A binder for this site had to cover greasy side chains on a pair of helices while accommodating the charged groups around them and a neighbouring polar loop. Burying hydrocarbon is generally favourable, but burying a charge without a partner is costly. The target was a PriCT-2 domain-containing protein from Alistipes ihumii, possibly just one domain of it, and the binder was a helical miniprotein of 67 residues.

Target sequence: MMYTDEISNEIRDASFLPKKKITEHKTMNPEYCFSLVETLVDELRKRKANIAENRSDRYAIGCSLASELKERGRAFFHTVSSLSAKYDARKCNRQYDRCLIHCDRYTLDTFFRYCKEAWLRW

Starting binder: QSIREIYREFLEALKKHGAPRDVIERFEAFAGDPPGFFDAMARVISQVDDPEDRAELLEVFRKFLRQ

Predicted structure:
């Protein structure tokens, strides 16, 4: 067993800096997330990891990007979508326009999950 | 470079930039859990306020992704 009650207690007791600095920033700031999303998109491109092949996955990814990044996520959505042989730039733009309207129940966690699942298969 | 070495590099960067001990120990608990590392790294990076600290952590995350 990797975890023991002693390890758990140390985790609960430990703090040299205010947890507040890191914990209060868990709400995503678009500029902090932009660099992280850029990093993930770059790795998807390099590995040719087509996470948006089917329509439902592409829509969820687009809504996830739009939820936090708004118009700044459009270029990322194009890059991710372009890994499919079915990619069409005009269709992709219309899809993202729809995502901008319908993204209110999404967060970037959806995009992170797709990236993580792709990463596990690399 | 092994995933354990990358994990340690990320922890050292966190310590260097003053992460609380409970955050450090939480990461240590992910030994043997690469999906957990992914989630924890992404979460911390999205919360780090200082752009230089964030850039350093991102570089280690890139190494992790390239495993």

Every structure and ranking here was computed, and none was confirmed by experiment. Each step mutated the best design so far, called the reference, and was compared with it. At the outset, the binder's third and fourth helices lay against the target stretches from Tyr32 to Lys46 and from Asp109 to Leu120.

## Step 1: Position 64

F64R ranked far worse than the starting design, which remained the reference. The binder's Phe64, in helix 4, had rested against target Trp119, whereas the variant could not be placed reliably on the target. Exchanging a flat, nonpolar ring for a flexible, charged chain probably spoiled the packing there.

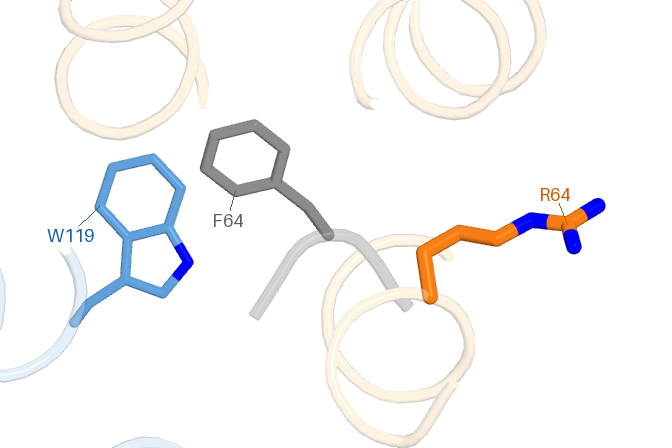
F64R beside target Trp119, overlaid on the earlier pose, with the old side chain gray, the new one orange and target residues blue. These views use one predicted model apiece and draw its polar contacts as dashes; some don't hold up in repeat predictions, and the text doesn't count them.

## Step 2: Positions 26, 47 and 66

R26L+Q47Y+R66H ranked worse and was set aside. The binder shifted, bringing its Leu26 and Phe27 against target Ile11, while its Tyr47 only grazed target Pro18 and Lys26. In helix 4, binder Arg66 had formed a salt bridge with target Glu43, and histidine offered a hydrogen bond instead. The lost charge pair may have mattered, but its effect could not be separated from the rest.

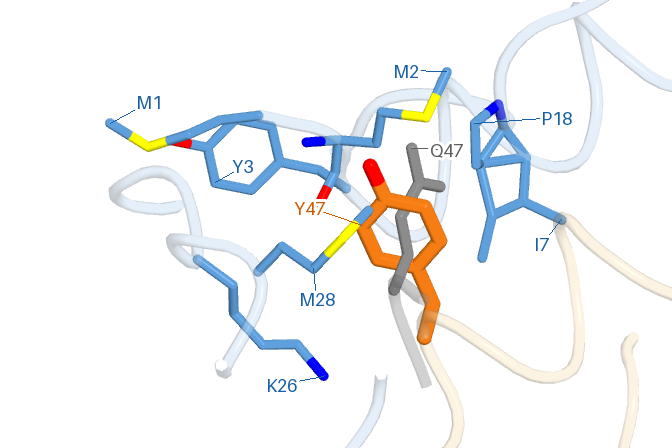
Q47Y among target residues including Pro18, Lys26 and Met28.

## Step 3: Positions 19, 34 and 46

With A19R+P34E+S46E, the design ranked far worse, leaving the reference unchanged. No dependable binding arrangement emerged. Binder Ala19 had lacked a steady contact, but in helix 3 Pro34 had leaned on target Trp119, and Ser46 had brushed target Met28, Tyr32, Cys33 and Leu36. Either glutamate could have brought a charge against a largely nonpolar surface.

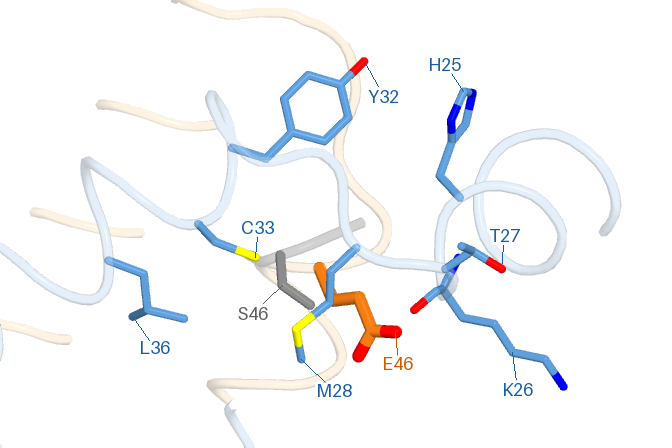
S46E overlaid on the earlier pose, near target Met28, Tyr32, Cys33 and Leu36.

## Step 4: Positions 7, 47 and 54

Y7H+Q47R+R54A ranked better and became the reference. Binder position 7 made no steady contact before or after. Gln47, at the end of the binder's helix 3, had scarcely reached target Tyr32, whereas arginine lay against target Met28. Binder Ala54 kept the contact with Tyr32 that the much longer arginine had made.

As the pose adjusted, binder Ala42 met target Phe112, binder Val48 met Tyr32, and binder Ser46 formed a backbone hydrogen bond with target Asn29, although binder Leu65 left Trp119. A closer seating of helix 3 plausibly explained the gain, which belonged to the mutations as a group.

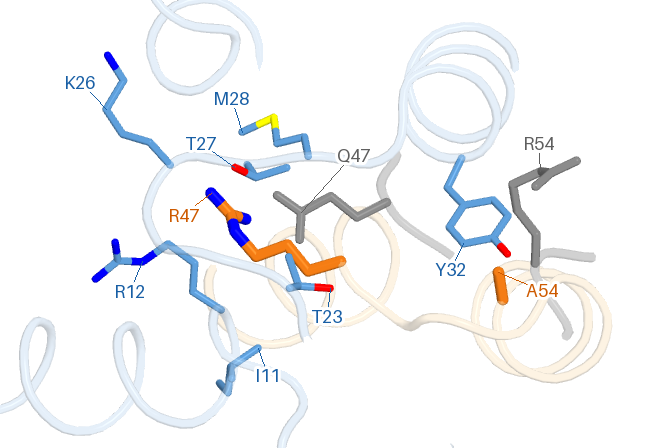
Q47R and R54A with target residues including Lys26, Met28 and Tyr32.

## Step 5: Positions 30, 43 and 47

The combination F30L+R43D+R47Y ranked worse and was not kept. Binder position 30 stayed clear of the target. Reversing the charge at binder position 43 removed a salt bridge to target Asp109, and Tyr47 lay on target Lys26 instead of Met28. In the altered pose, binder Pro34 also lost target Trp119. Any of these losses could have contributed.

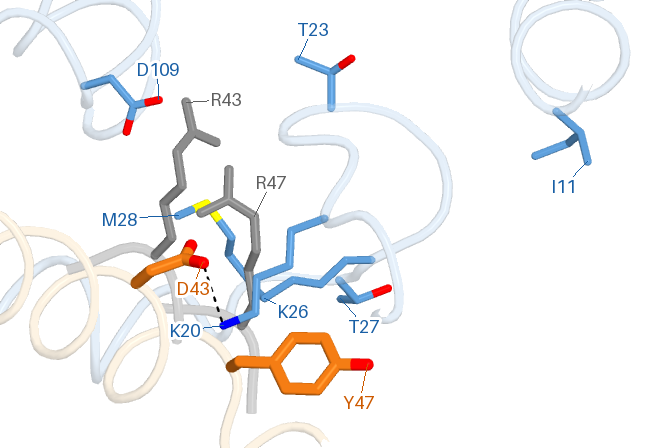
R47Y and R43D with target residues including Lys26, Met28 and Asp109.

## Step 6: Position 61

F61K, tried alone, ranked far worse, and the reference stood. Binder Phe61 had extended from helix 4 onto target Leu36 and Leu40; with lysine, the predicted placement became unreliable. Leucines cannot compensate an ammonium group for the water it gives up, so this position most likely required a nonpolar side chain.

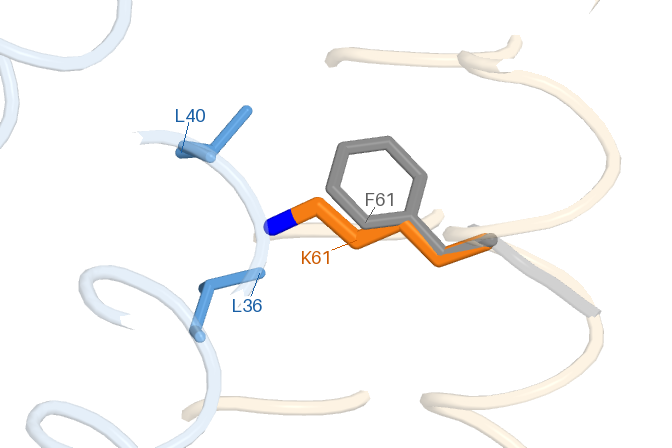
F61K overlaid on the earlier pose, beside target Leu36 and Leu40.

## Step 7: Position 26

The single mutation R26I ranked better and was carried forward. Arginine at this position in the binder's helix 2 had no stable partner, whereas isoleucine settled against target Phe16. A branched hydrocarbon suits an aromatic face, so this added patch at the edge of the interface may have supplied the gain in this background.

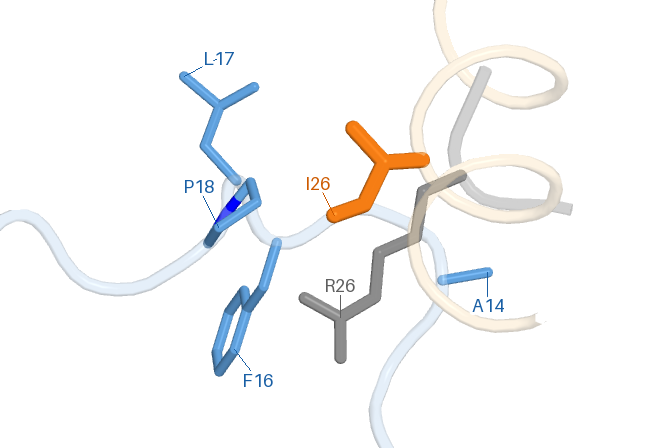
R26I near target Ala14, Phe16, Leu17 and Pro18, with the old binder overlaid on the new pose.

## Step 8: Positions 48, 64 and 66

V48S+F64H+R66Q ranked worse, so the step 7 design stayed. Binder Ser48 still touched target Tyr32, and His64 still met target Trp119, adding a hydrogen bond involving the backbone. Binder Gln66, however, gave up the salt bridge to target Glu43, and binder Leu65 lost a backbone hydrogen bond to target Arg47. New contacts from helix 3, including a salt bridge from binder Arg47 to target Asp109, evidently did not compensate. Weaker anchoring of helix 4 was one possible cause.

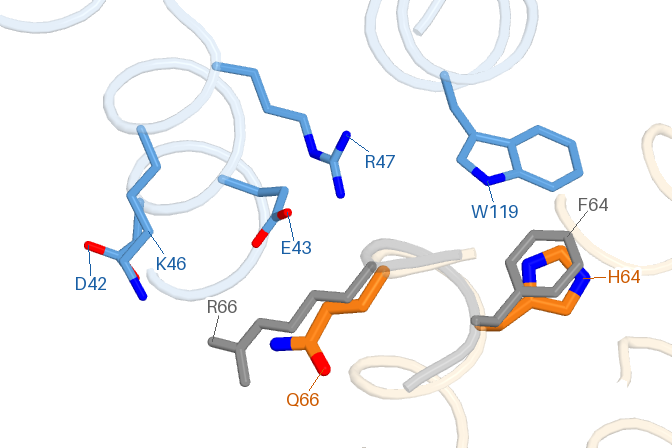
R66Q and F64H with target Asp42, Glu43, Lys46, Arg47 and Trp119.

## Step 9: Positions 11, 26 and 42

L11I+I26E+A42I ranked better, giving a new reference. Binder position 11 remained out of contact, and Glu26 surrendered the contact with target Phe16, which was therefore dispensable. In helix 3, binder Ala42 had touched only target Phe112, but isoleucine reached both Phe112 and Leu36. The pose moved, and binder Ser46 came against target Met28. Better filling of the hydrophobic space between the target helices was the likeliest explanation, although A42I was never tested alone.

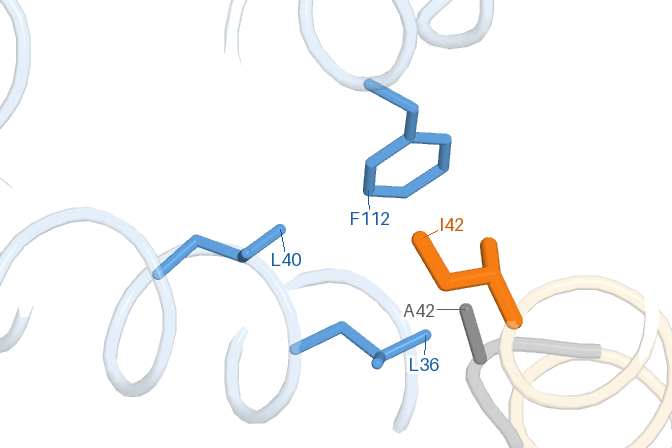
A42I with target Leu36, Leu40 and Phe112.

## Step 10: Positions 38, 50 and 54

F38L+D50Y+A54S ranked far worse and was discarded. The variant had no trustworthy pose. In the reference, binder Phe38 spanned target Cys115, Lys116 and Trp119, while binder Ala54 touched target Tyr32 and the loop residue Asp50 skimmed it. Leucine may have been too small to replace the ring, or the other mutations may have disturbed the fit around Tyr32.

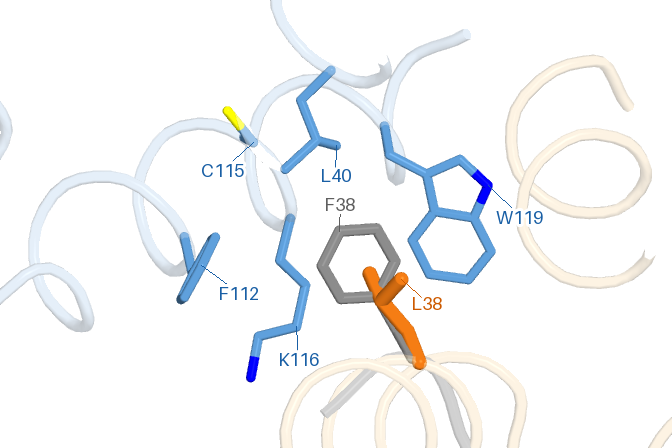
F38L overlaid on the earlier pose, among target Leu40, Phe112, Cys115, Lys116 and Trp119.

## Step 11: Positions 45, 46 and 48

Introducing I45F+S46Y+V48Y gave a design that ranked worse and was dropped. Binder Phe45 added target Met28 to its Leu36 contact. Binder Tyr46 spread across target Lys26, Thr27, Met28 and Phe112, its backbone hydrogen bond moving from Asn29 to His25. Binder Tyr48 made a backbone hydrogen bond with target Tyr32 but lost valine's packing there and on Ile22.

The binder moved, separating its Arg47 from Met28 and breaking the hydrogen bonds of its Arg62 and Leu65 to target Thr39 and Arg47. The rings apparently gained local contacts at the expense of the overall fit.

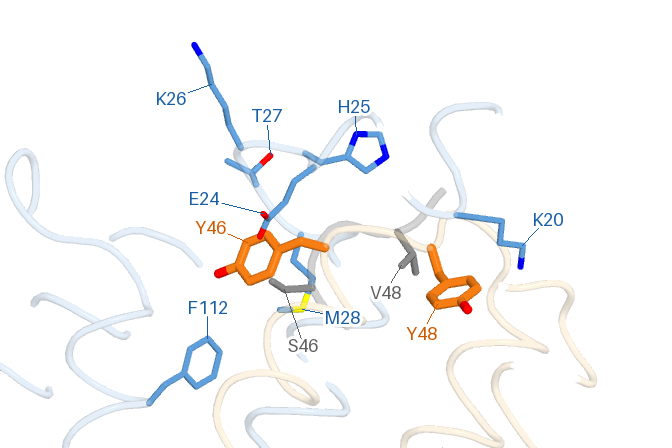
S46Y and V48Y with target residues including His25, Lys26, Thr27, Met28 and Phe112.

## Step 12: Position 62

R62E ranked about the same, and the reference was retained. Glutamate in the binder's helix 4 touched and hydrogen-bonded to target Thr39, as arginine had, though binder Leu65 lost contact with target Trp122. A threonine hydroxyl can donate or accept a hydrogen bond, which may explain why either charge was tolerated.

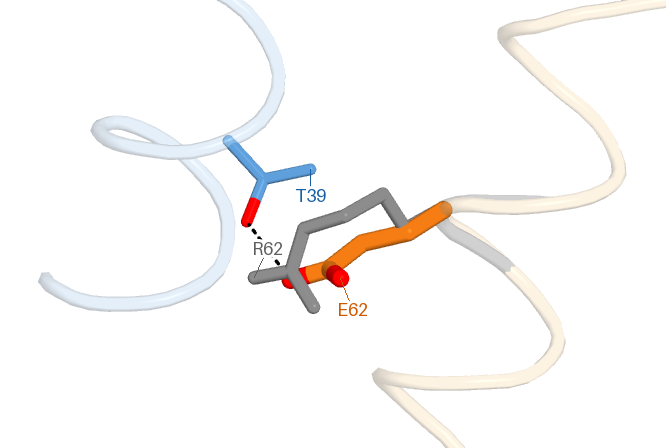
R62E beside target Thr39.

## Step 13: Positions 47, 49 and 65

R47E+D49L+L65N ranked far worse and was not adopted. Binder Arg47 had lain along target Glu24, His25 and Met28, while binder Asp49 had hydrogen-bonded to target Thr23, His25 and Tyr32. Their replacements lay elsewhere, Glu47 by target Pro18 and Lys26, and Leu49 by target Ser15. Binder Leu65 had nestled against target Leu40, Glu43 and Trp122, which asparagine hardly reached.

New binder contacts with target Phe16 and Leu17 came with losses at Tyr32 and Thr39. Removing a polar network and a hydrophobic anchor together probably accounted for the large drop.

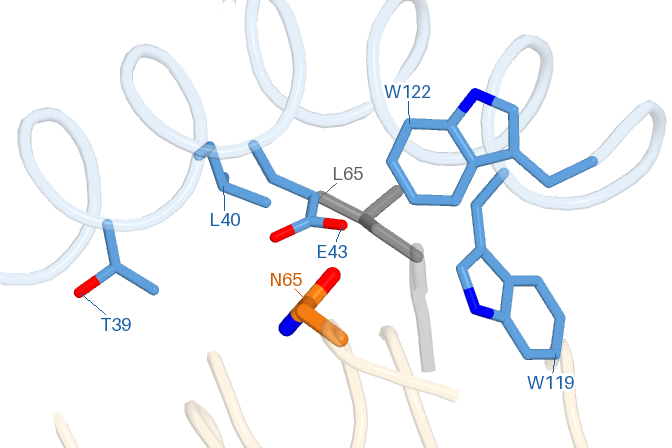
L65N with target Thr39, Leu40, Glu43, Trp119 and Trp122.

## Step 14: Positions 23, 47 and 51

The V23D+R47Y+P51A variant ranked worse, and the reference held. Binder Val23 had been almost out of contact, whereas aspartate hydrogen-bonded to target Ser15 and the backbone of Phe16. Binder Ala51 preserved proline's contact with target Tyr32. As the pose changed, backbone hydrogen bonds to Tyr32 appeared at binder positions 50 and 51 and vanished at 49. Binder Tyr47 kept target Met28 but left Glu24 and His25, suggesting that the new bonds did not make up for a disturbed fit to the loop.

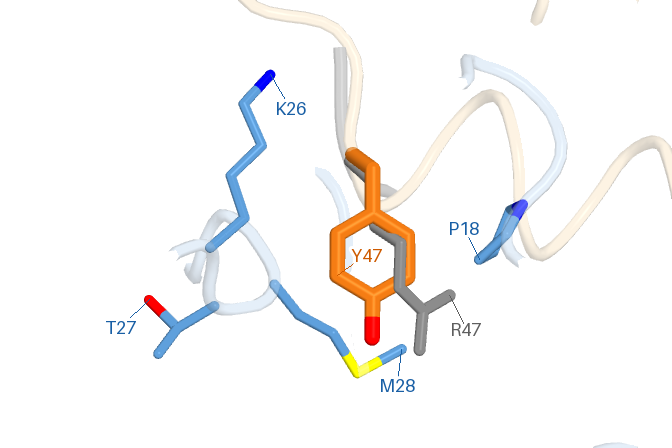
R47Y near target Pro18, Lys26, Thr27 and Met28, with the old binder overlaid on the new pose.

## Step 15: Positions 38, 47 and 51

F38L+R47Y+P51K ranked far worse and was rejected. Binder Leu38 retained target Lys116 and Trp119 but no longer reached Cys115, and Tyr47 traded the arginine's loop contacts for target Lys26 alone. Binder Lys51 stayed on target Tyr32, but in the shifted pose binder Val48 and Asp49 lost their hold on that residue, and binder Leu58 left target Thr39. Both variants containing F38L had fallen steeply, which implicated the missing ring without isolating it.

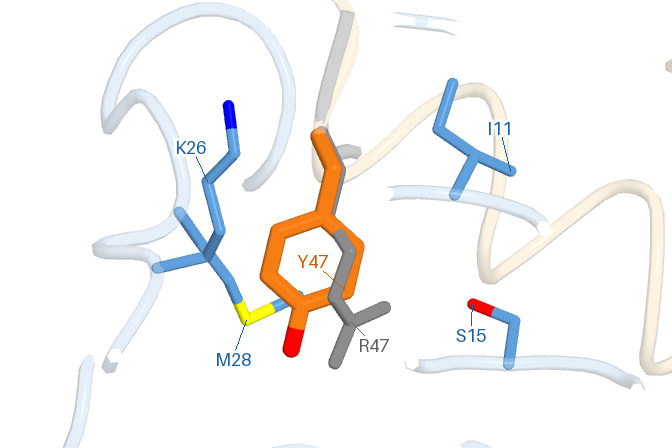
R47Y near target Ile11, Ser15, Lys26 and Met28, with the old binder overlaid on the new pose.

## Step 16: Positions 34, 42 and 43

P34E+I42D+R43Y ranked far worse, leaving the reference in place. The complex could not be modelled with confidence. In the reference, binder Pro34 lay on target Trp119, Ile42 on Leu36 and Phe112, and Arg43 paired with target Glu24. The mutations put acids at both nonpolar contacts and removed the charge needed for the salt bridge, any of which might have unseated helix 3.

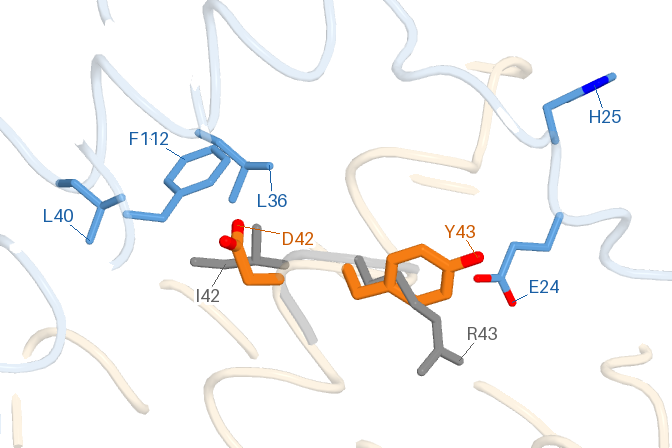
I42D and R43Y overlaid on the earlier pose, with target Glu24, His25, Leu36, Leu40 and Phe112.

## What the predictions favoured

The best design came from step 9. It carried Y7H+L11I+R26E+A42I+Q47R+R54A, ranked far better than the start, and had a confidently predicted interface.

Final binder: QSIREIHREFIEALKKHGAPRDVIEEFEAFAGDPPGFFDAMIRVISRVDDPEDAAELLEVFRKFLRQ

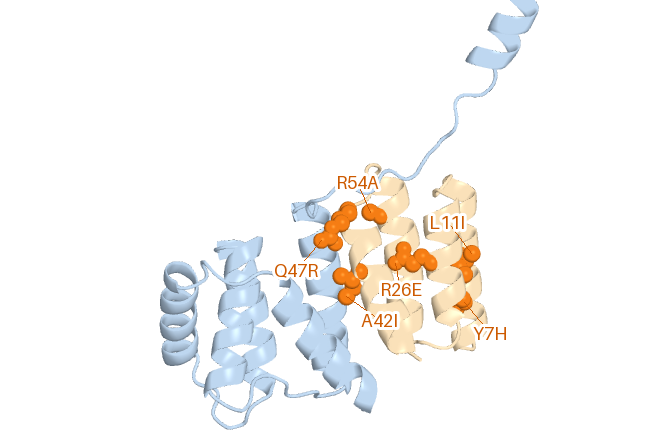
The final complex, with the target pale blue, the binder pale orange and the side chains that differ from the start as orange spheres.

The predictions favoured a hydrophobic face on the binder's third and fourth helices. The clearest evidence, from single mutations, supported binder Phe61 on target Leu36 and Leu40, and binder Phe64 on target Trp119. Combined mutations suggested keeping binder Phe38 against target Cys115 and Trp119, Pro34 against Trp119, Ile42 between Leu36 and Phe112, and Leu65 against Leu40 and Trp122.

Around that core, the favoured design used compact side chains at binder positions 46, 48 and 54, with Arg47 and Asp49 fitting the target loop from Thr23 to Met28. Binder Asp39, Arg43 and Arg66 formed salt bridges with target Lys116, Glu24 and the Asp42/Glu43 pair, respectively. Binder position 62 accepted either charge, and hydrophobic contact at position 26 was optional.

The changes to avoid were charged or polar replacements in the hydrophobic face, a smaller residue at binder position 38, and clustered aromatic rings at the end of helix 3. Every variant with tyrosine at binder position 47 also ranked worse, though always alongside other mutations. Extra peripheral contacts did not improve the ranking when established ones were lost along that loop and helix 4.